# Fitting a helical minibinder to an EF-Tu-type domain

How can a small helical protein grip a surface where arginines and glutamates lie among nonpolar side chains? Covering nonpolar atoms is usually rewarding, but taking a charge away from water is costly unless it finds a partner. This site, made of strands and loops, belongs to a translation elongation factor EFTu/EF1A C-terminal domain-containing protein from Hymenobacter.

The target sequence: MKNSETKRLELDFTCSLPEVRLRPGLRTSVWAEDAPEYCTPCEFQQVAGSSAPVRVKVVVLDPDDRITERYVHATFYFGHPGRIVGYGQLVALVGEED

The starting binder: NPPTVPELVGNLFFAAAKGEEEEYLKEAKKYLKGEEDVEEFIKDLKGLIKYLPKGSKARKKLEKALKEIEEYLKEVKSQ

This is the structural model for those sequences.
């Protein structure tokens, strides 16, 4: 995995698709609410808690540096068009190796 | 616990970003149980592709995978 092309996002996440099991290693797509054309792959790394919203850490491919600190508090959607897996509010961009 | 169709599409997208989409598509077929699962996968994959920039590497790779799985659907329908 190339760390120079990734961002680590910490979010308060709500899973909205019951057939999807929220767990580390879950891969899906993500986009900021205001920028659906920048849909990108992601992987959940940590899931803390059992009731929504669940605090998660998600690795996102962001080679063009489109996800910046200005998105803190913004809503991100997860899944793909026609099949939303969930949504969350960005709490922080987290550093490597927390 | 096997991946669901939304998870298979997400895994395929992640694989396409790494140039591994053809290998992953072979694995994904193992989890598509019959015609309905394949049709659902195709619908979701088409939806994802629409959101990707035209001409992007990821979109081109997923479009190729889409053609392959559409041919697979014909095989499933012939059984």
């Amino acid at each position: 995995m190339k760390n120079s092309e990734t961002k680590r996002l910490e979010l308060d996440f709500t899973c909205s698709l019951p057939e999807v099991r929220l767990r580390p290693g879950l891969r899906t797509s993500v986009w900021a609410e205001d920028a659906p054309e920048y849909c990108t792959p992601c992987e959940f790394q940590q899931v803390a808690g059992s009731s929504a919203p669940v605090r998660v850490k998600v690795v996102v491919l962001d080679p063009d540096d489109r996800i910046t600190e200005r998105y803190v508090h913004a809503t991100f959607y997860f899944g793909h068009p026609g099949r939303i897996v969930g949504y969350g509010q960005l709490v922080a961009l987290v550093g490597e190796e927390d | 616990n096997p991946p669901t169709v939304p998870e298979l599409v997400g895994n395929l997208f992640f694989a396409a970003a790494k140039g591994e989409e053809e290998e992953y598509l072979k694995e994904a077929k193992k989890y598509l149980k019959g015609e309905e699962d394949v049709e659902e996968f195709i619908k979701d994959l088409k939806g994802l592709i629409k959101y990707l920039p035209k001409g992007s590497k990821a979109r081109k790779k997923l479009e190729k995978a889409l053609k392959e799985i559409e041919e697979y659907l014909k095989e499933v329908k012939s059984q």

Every structure and outcome here is computed, and no affinity has been measured. Each candidate is made from the running best and compared with it.

## Helix 3 and the N-terminal loop

What does L48D do in the binder's helix 3, where Leu48 rests against the target's His80? The modelled interaction gets weaker. No reliable binding geometry emerges, perhaps because a carboxylate is a poor substitute for nonpolar cover on the histidine ring.

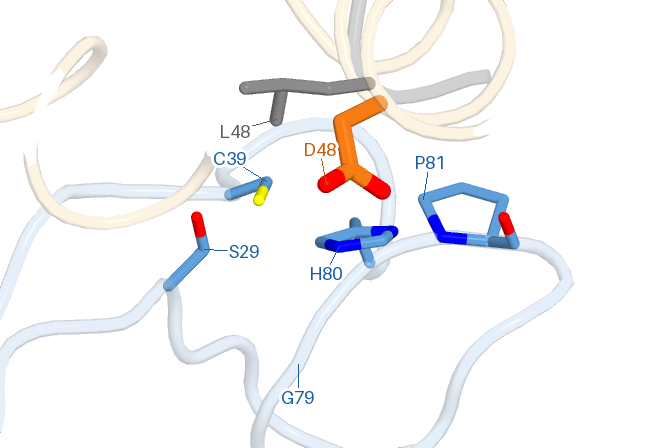
L48D laid onto the earlier pose near the target's His80 and Pro81, with the old side chain gray, the new one orange and target residues blue. Each close-up shows one of several predicted models, with close polar atoms joined by dashes; the text goes by what most predictions agree on, which may be fewer bonds.

The binder's Asn1, in the N-terminal loop, touches the target's Arg21, so what follows from N1D? Predicted affinity stays about the same. Asp1 makes a backbone hydrogen bond to Arg21, but the added charge yields no salt bridge.

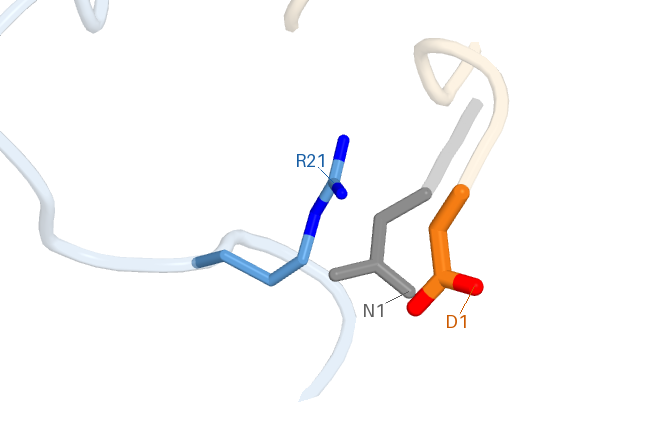
N1D beside the target's Arg21.

And N1Q, which lengthens that same amide next to Arg21? Again the modelled interaction hardly shifts. Gln1 both touches the arginine and hydrogen-bonds to it. A chain end is probably too mobile for either replacement to matter, and Asn1 stays.

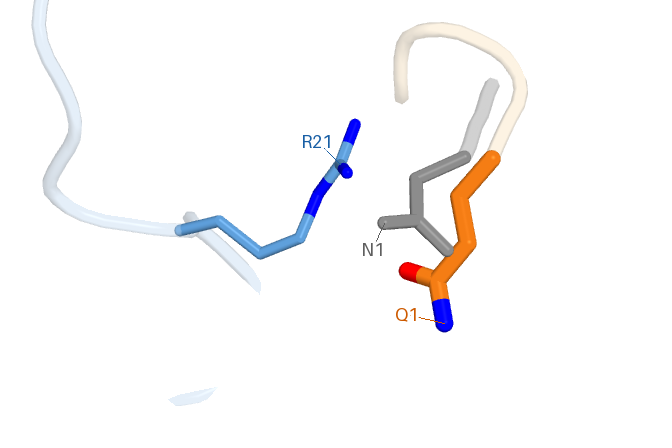
N1Q with the target's Arg21.

How does G47A fare in helix 3, where the binder's Gly47 only grazes the target's Pro81? It is computed to be neutral. Ala47 remains just as peripheral. The binder's Pro6 gains a backbone hydrogen bond to the target's His80, Leu48 loses touch with that histidine, and Glu40 moves away from the like charge of the target's Glu19. These shifts may cancel, and Gly47 is kept.

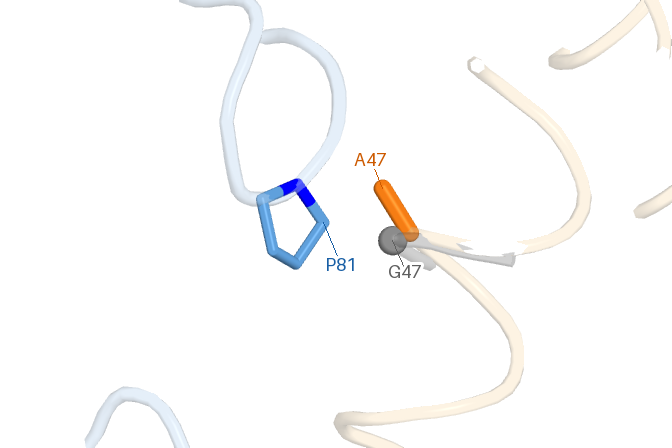
G47A near the target's Pro81.

What about T4K, given that the binder's Thr4 lies against the target's Glu19? Predicted affinity decreases, and the binder's placement becomes uncertain. The contacts offer no explanation, though a threonine just before a helix often caps it, which lysine does poorly.

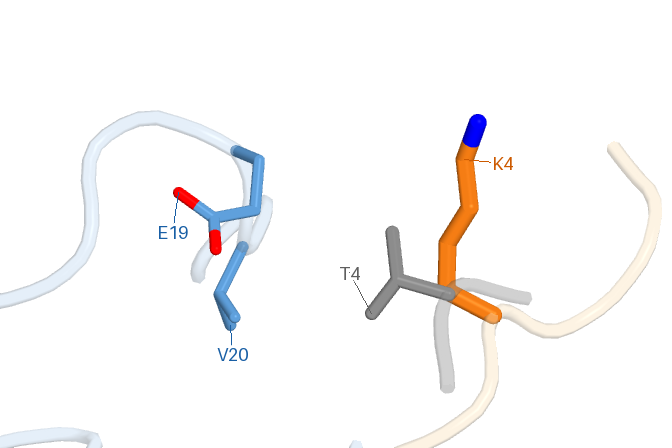
T4K near the target's Glu19 and Val20.

In helix 3, Asp44 touches the target's His80 and forms a salt bridge with its Arg83. What happens with D44E, the same charge on a longer arm? The change is computed to be unfavorable. There is no dependable model of the complex, but the extra methylene may carry the carboxylate past its best position.

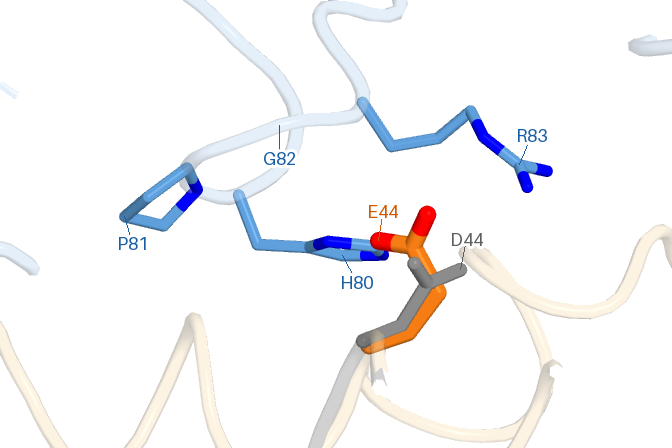
D44E overlaid on the earlier pose, by the target's His80 and Arg83.

## Helix 1 and its approach

The binder's Phe14 sits against the target's Arg27, Pro41, Cys42 and Glu43. What does F14K make of these neighbors? It is expected to reduce affinity, and no clear pose is found. Lysine could in principle pair with Glu43, but it probably loses the ring's broad packing while bringing positive charge near Arg27.

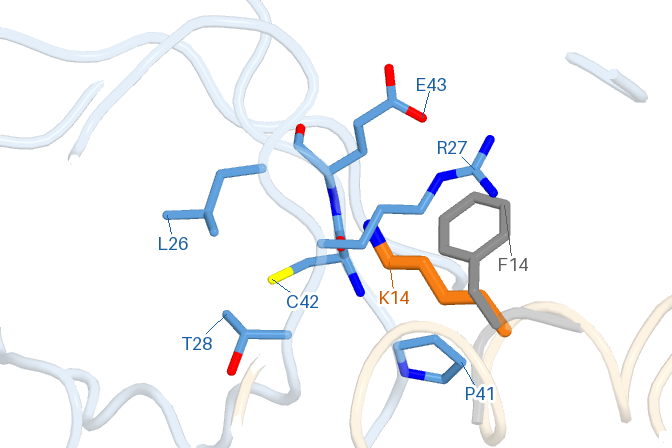
F14K laid onto the earlier pose among the target's Arg27, Pro41, Cys42 and Glu43.

What comes of E7A+P53A? The binder's Glu7, in helix 1, contacts the target's Val20 and Leu26, while its loop residue Pro53 just brushes the target's Glu37. The modelled interaction gets weaker, with no settled pose. Glu7 has more contact to lose, but this pair cannot show which change is responsible.

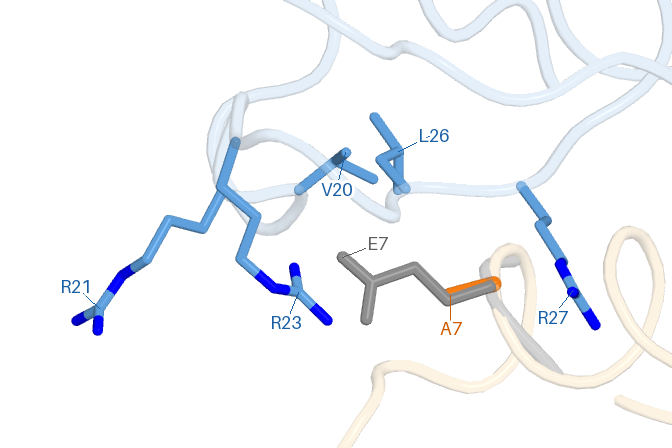
E7A overlaid on the earlier pose near the target's Val20, Arg21, Arg23 and Leu26.

Back at the binder's Phe14, on the target's patch of Arg27, Pro41, Cys42 and Glu43, how does F14W do? Predicted affinity increases. Trp14 keeps those partners and also reaches the target's Leu61. Taken with the lysine result, this suggests that the patch rewards a broad aromatic face. This candidate becomes the running best.

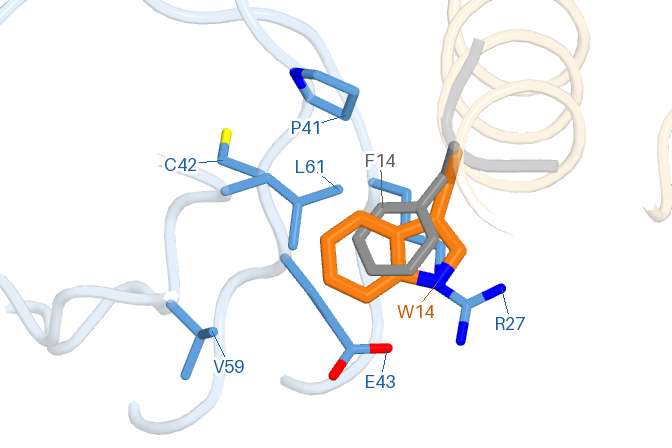
F14W against the target's Arg27, Pro41, Cys42, Glu43 and Leu61.

The binder's Pro3 makes only glancing contact with the target's Arg21, so what is the effect of P3A? The modelled interaction is essentially unchanged. Ala3 has no steady partner, the binder's Asn1 leaves Arg21, and its Glu7 loses a hydrogen bond to that arginine's backbone. Those contacts seem dispensable, and Pro3 stays.

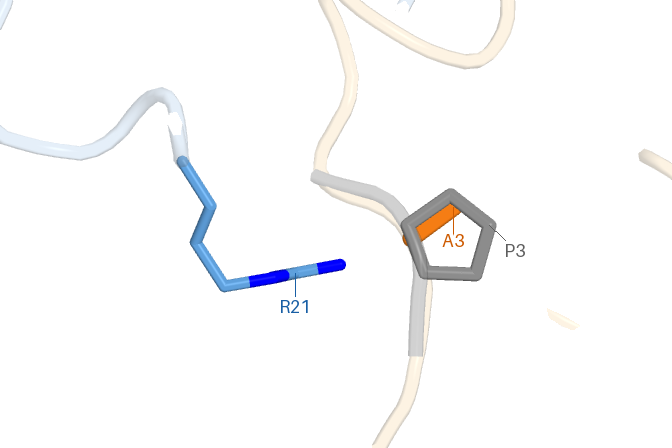
P3A near the target's Arg21.

In the running best, Glu7 makes that backbone hydrogen bond, forms salt bridges with the target's Arg21 and Arg23, and leans on its Leu26. Where does E7T lead? Predicted affinity decreases sharply, and the binder cannot be placed with confidence. Threonine, short and uncharged, presumably cannot serve the arginines.

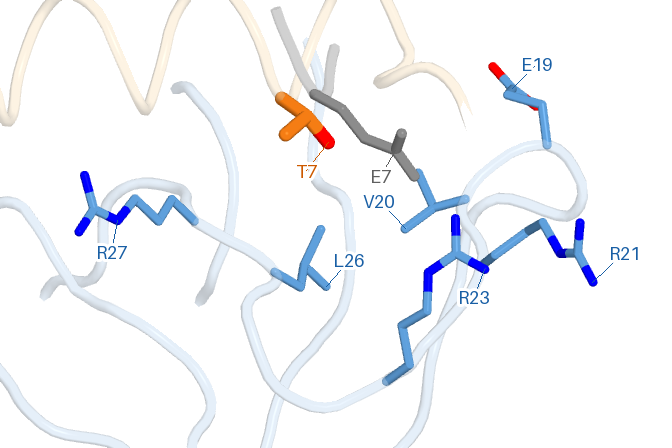
E7T beside the target's Arg21, Arg23 and Leu26.

What about E7D, which shortens the side chain facing those arginines and Leu26 but keeps its charge? This is computed to be unfavorable, though less so than threonine. The pose again stays unresolved. The comparison suggests that both charge and reach matter, so Glu7 remains.

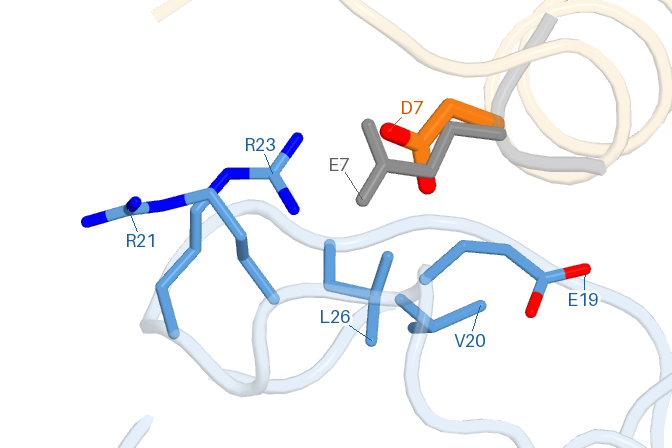
E7D near the target's Arg21, Arg23 and Leu26.

## Around the target's His80 and Arg83

What happens when D44K reverses the charge of the binder's Asp44, which touches His80 and pairs with Arg83? The modelled interaction gets much weaker. No trustworthy pose results, but an attraction has probably become a repulsion. Since glutamate also falls short here, the position appears to want a short acid.

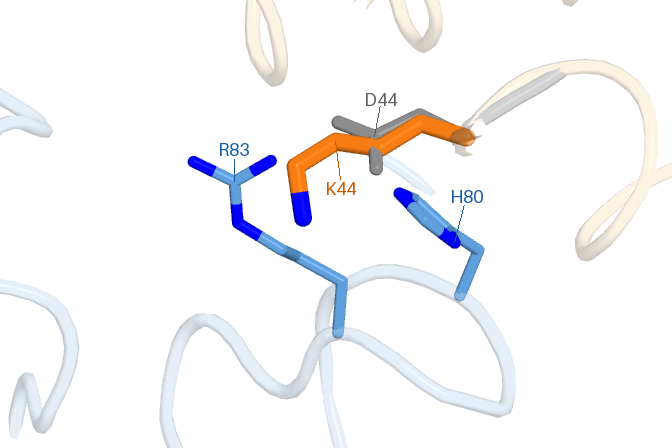
D44K laid onto the earlier pose, facing the target's His80 and Arg83.

Near the start of helix 1, Pro6 touches the target's Leu17, Val20 and Arg83. How does P6L fare? Predicted affinity increases greatly. Leu6 lies against the target's Arg83 and Val85, while the binder's Asn1 contact and Glu7 hydrogen bond with the target's Arg21 disappear. The contacts alone do not explain so large a gain, though leucine may fit more snugly against Val85 and the arginine's hydrocarbon stem. The running best now carries P6L and F14W.

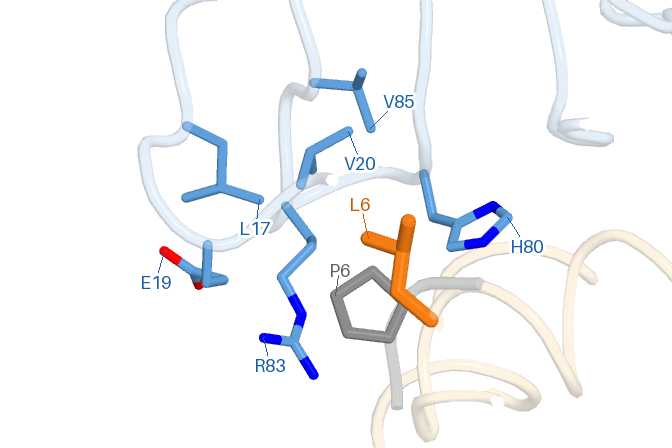
P6L among the target's Leu17, Val20, Arg83 and Val85.

With the binder's Leu6 resting on Arg83 and Val85, what does L6Y bring? It is expected to reduce affinity substantially. Yet Tyr6 keeps both partners, adds the target's Val20 and His80, and hydrogen-bonds to its Thr28. More contacts need not mean a better fit: the rigid ring may crowd the space, or its hydroxyl may be costly to bury. Leu6 stays.

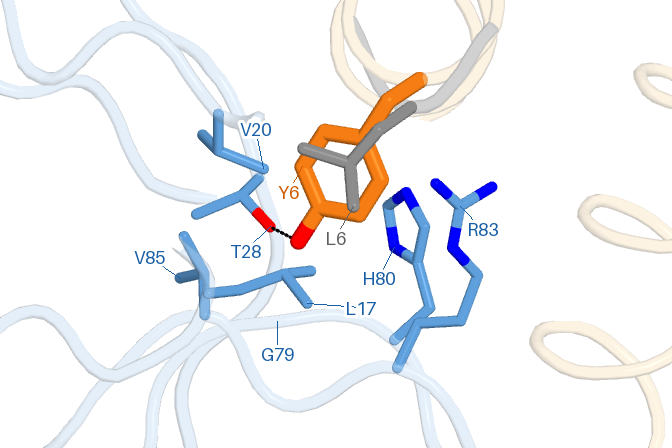
L6Y with the target's Val20, Thr28, His80, Arg83 and Val85.

The binder's Gly10, in helix 1, scarcely meets the target's Arg27, Thr28 and His80, and its Tyr51, in helix 3, lies on the target's Trp31, Pro36, Cys39 and Pro81. What does G10F+Y51F do? The modelled interaction gets much stronger, making this the running best. Phe10 spreads across the target's Arg27, Thr28, Ser29, Gly79, His80 and Val85, and Phe51 keeps the tyrosine's partners. Elsewhere, the binder's Leu48 and Pro53 gain contact with the target's His80 and Glu37 respectively, while Val9 leaves His80 and Glu40 loses its salt bridge to Arg83. Filling the gap over glycine is a plausible cause, and shedding a hydroxyl among nonpolar neighbors could also help, but neither change is tested alone.

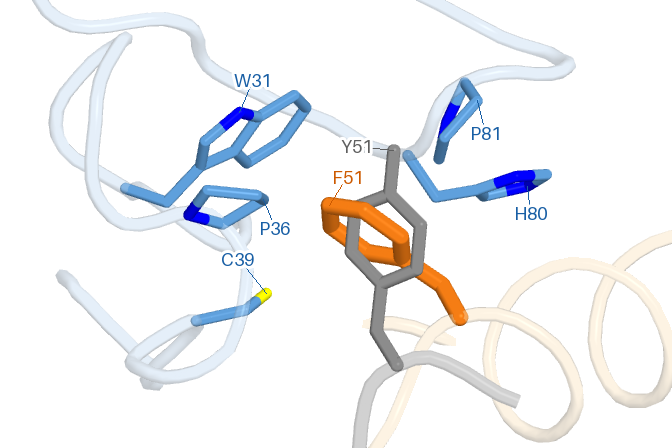
Y51F against the target's Trp31, Pro36, Cys39 and Pro81.

## What the target asks of a binder

The best design overall carries P6L+G10F+F14W+Y51F. Its predicted affinity is far above that of the start, and its interface is modelled with confidence.

Its sequence: NPPTVLELVFNLFWAAAKGEEEEYLKEAKKYLKGEEDVEEFIKDLKGLIKFLPKGSKARKKLEKALKEIEEYLKEVKSQ

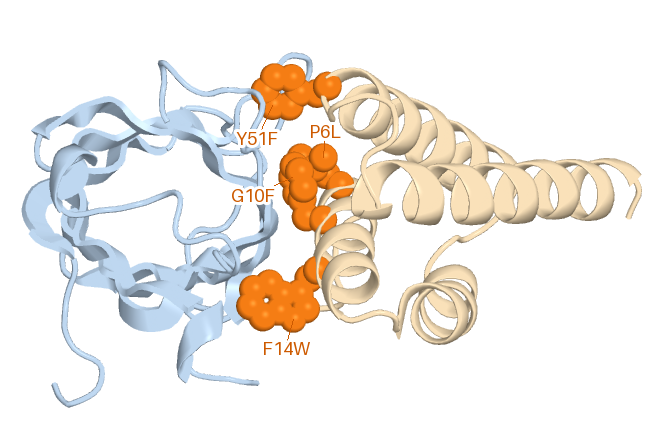
The final complex, with the target pale blue, the binder pale orange and the side chains that differ from the start as orange spheres.

The predictions favor a nonpolar face on the binder's helix 1, with leucine at position 6 by the target's Arg83 and tryptophan at 14 spanning from its Arg27 to its Leu61. Phenylalanines at binder positions 10 and 51 are favored as a pair, and Leu48 is worth keeping against the target's His80. The binder's Phe13, never varied, adds cover over the target's Ser29, Cys39, Thr40 and Pro41.

They also favor acids of the right length: the binder's Glu7 for the target's Arg23, and its Asp44 for the target's Arg83. Binder positions 1, 3 and 47 appear indifferent to the changes tried. The computed results argue against resizing either acid or losing its charge, against lysine at 4, 14 or 44, against aspartate at 48, and against tyrosine at 6.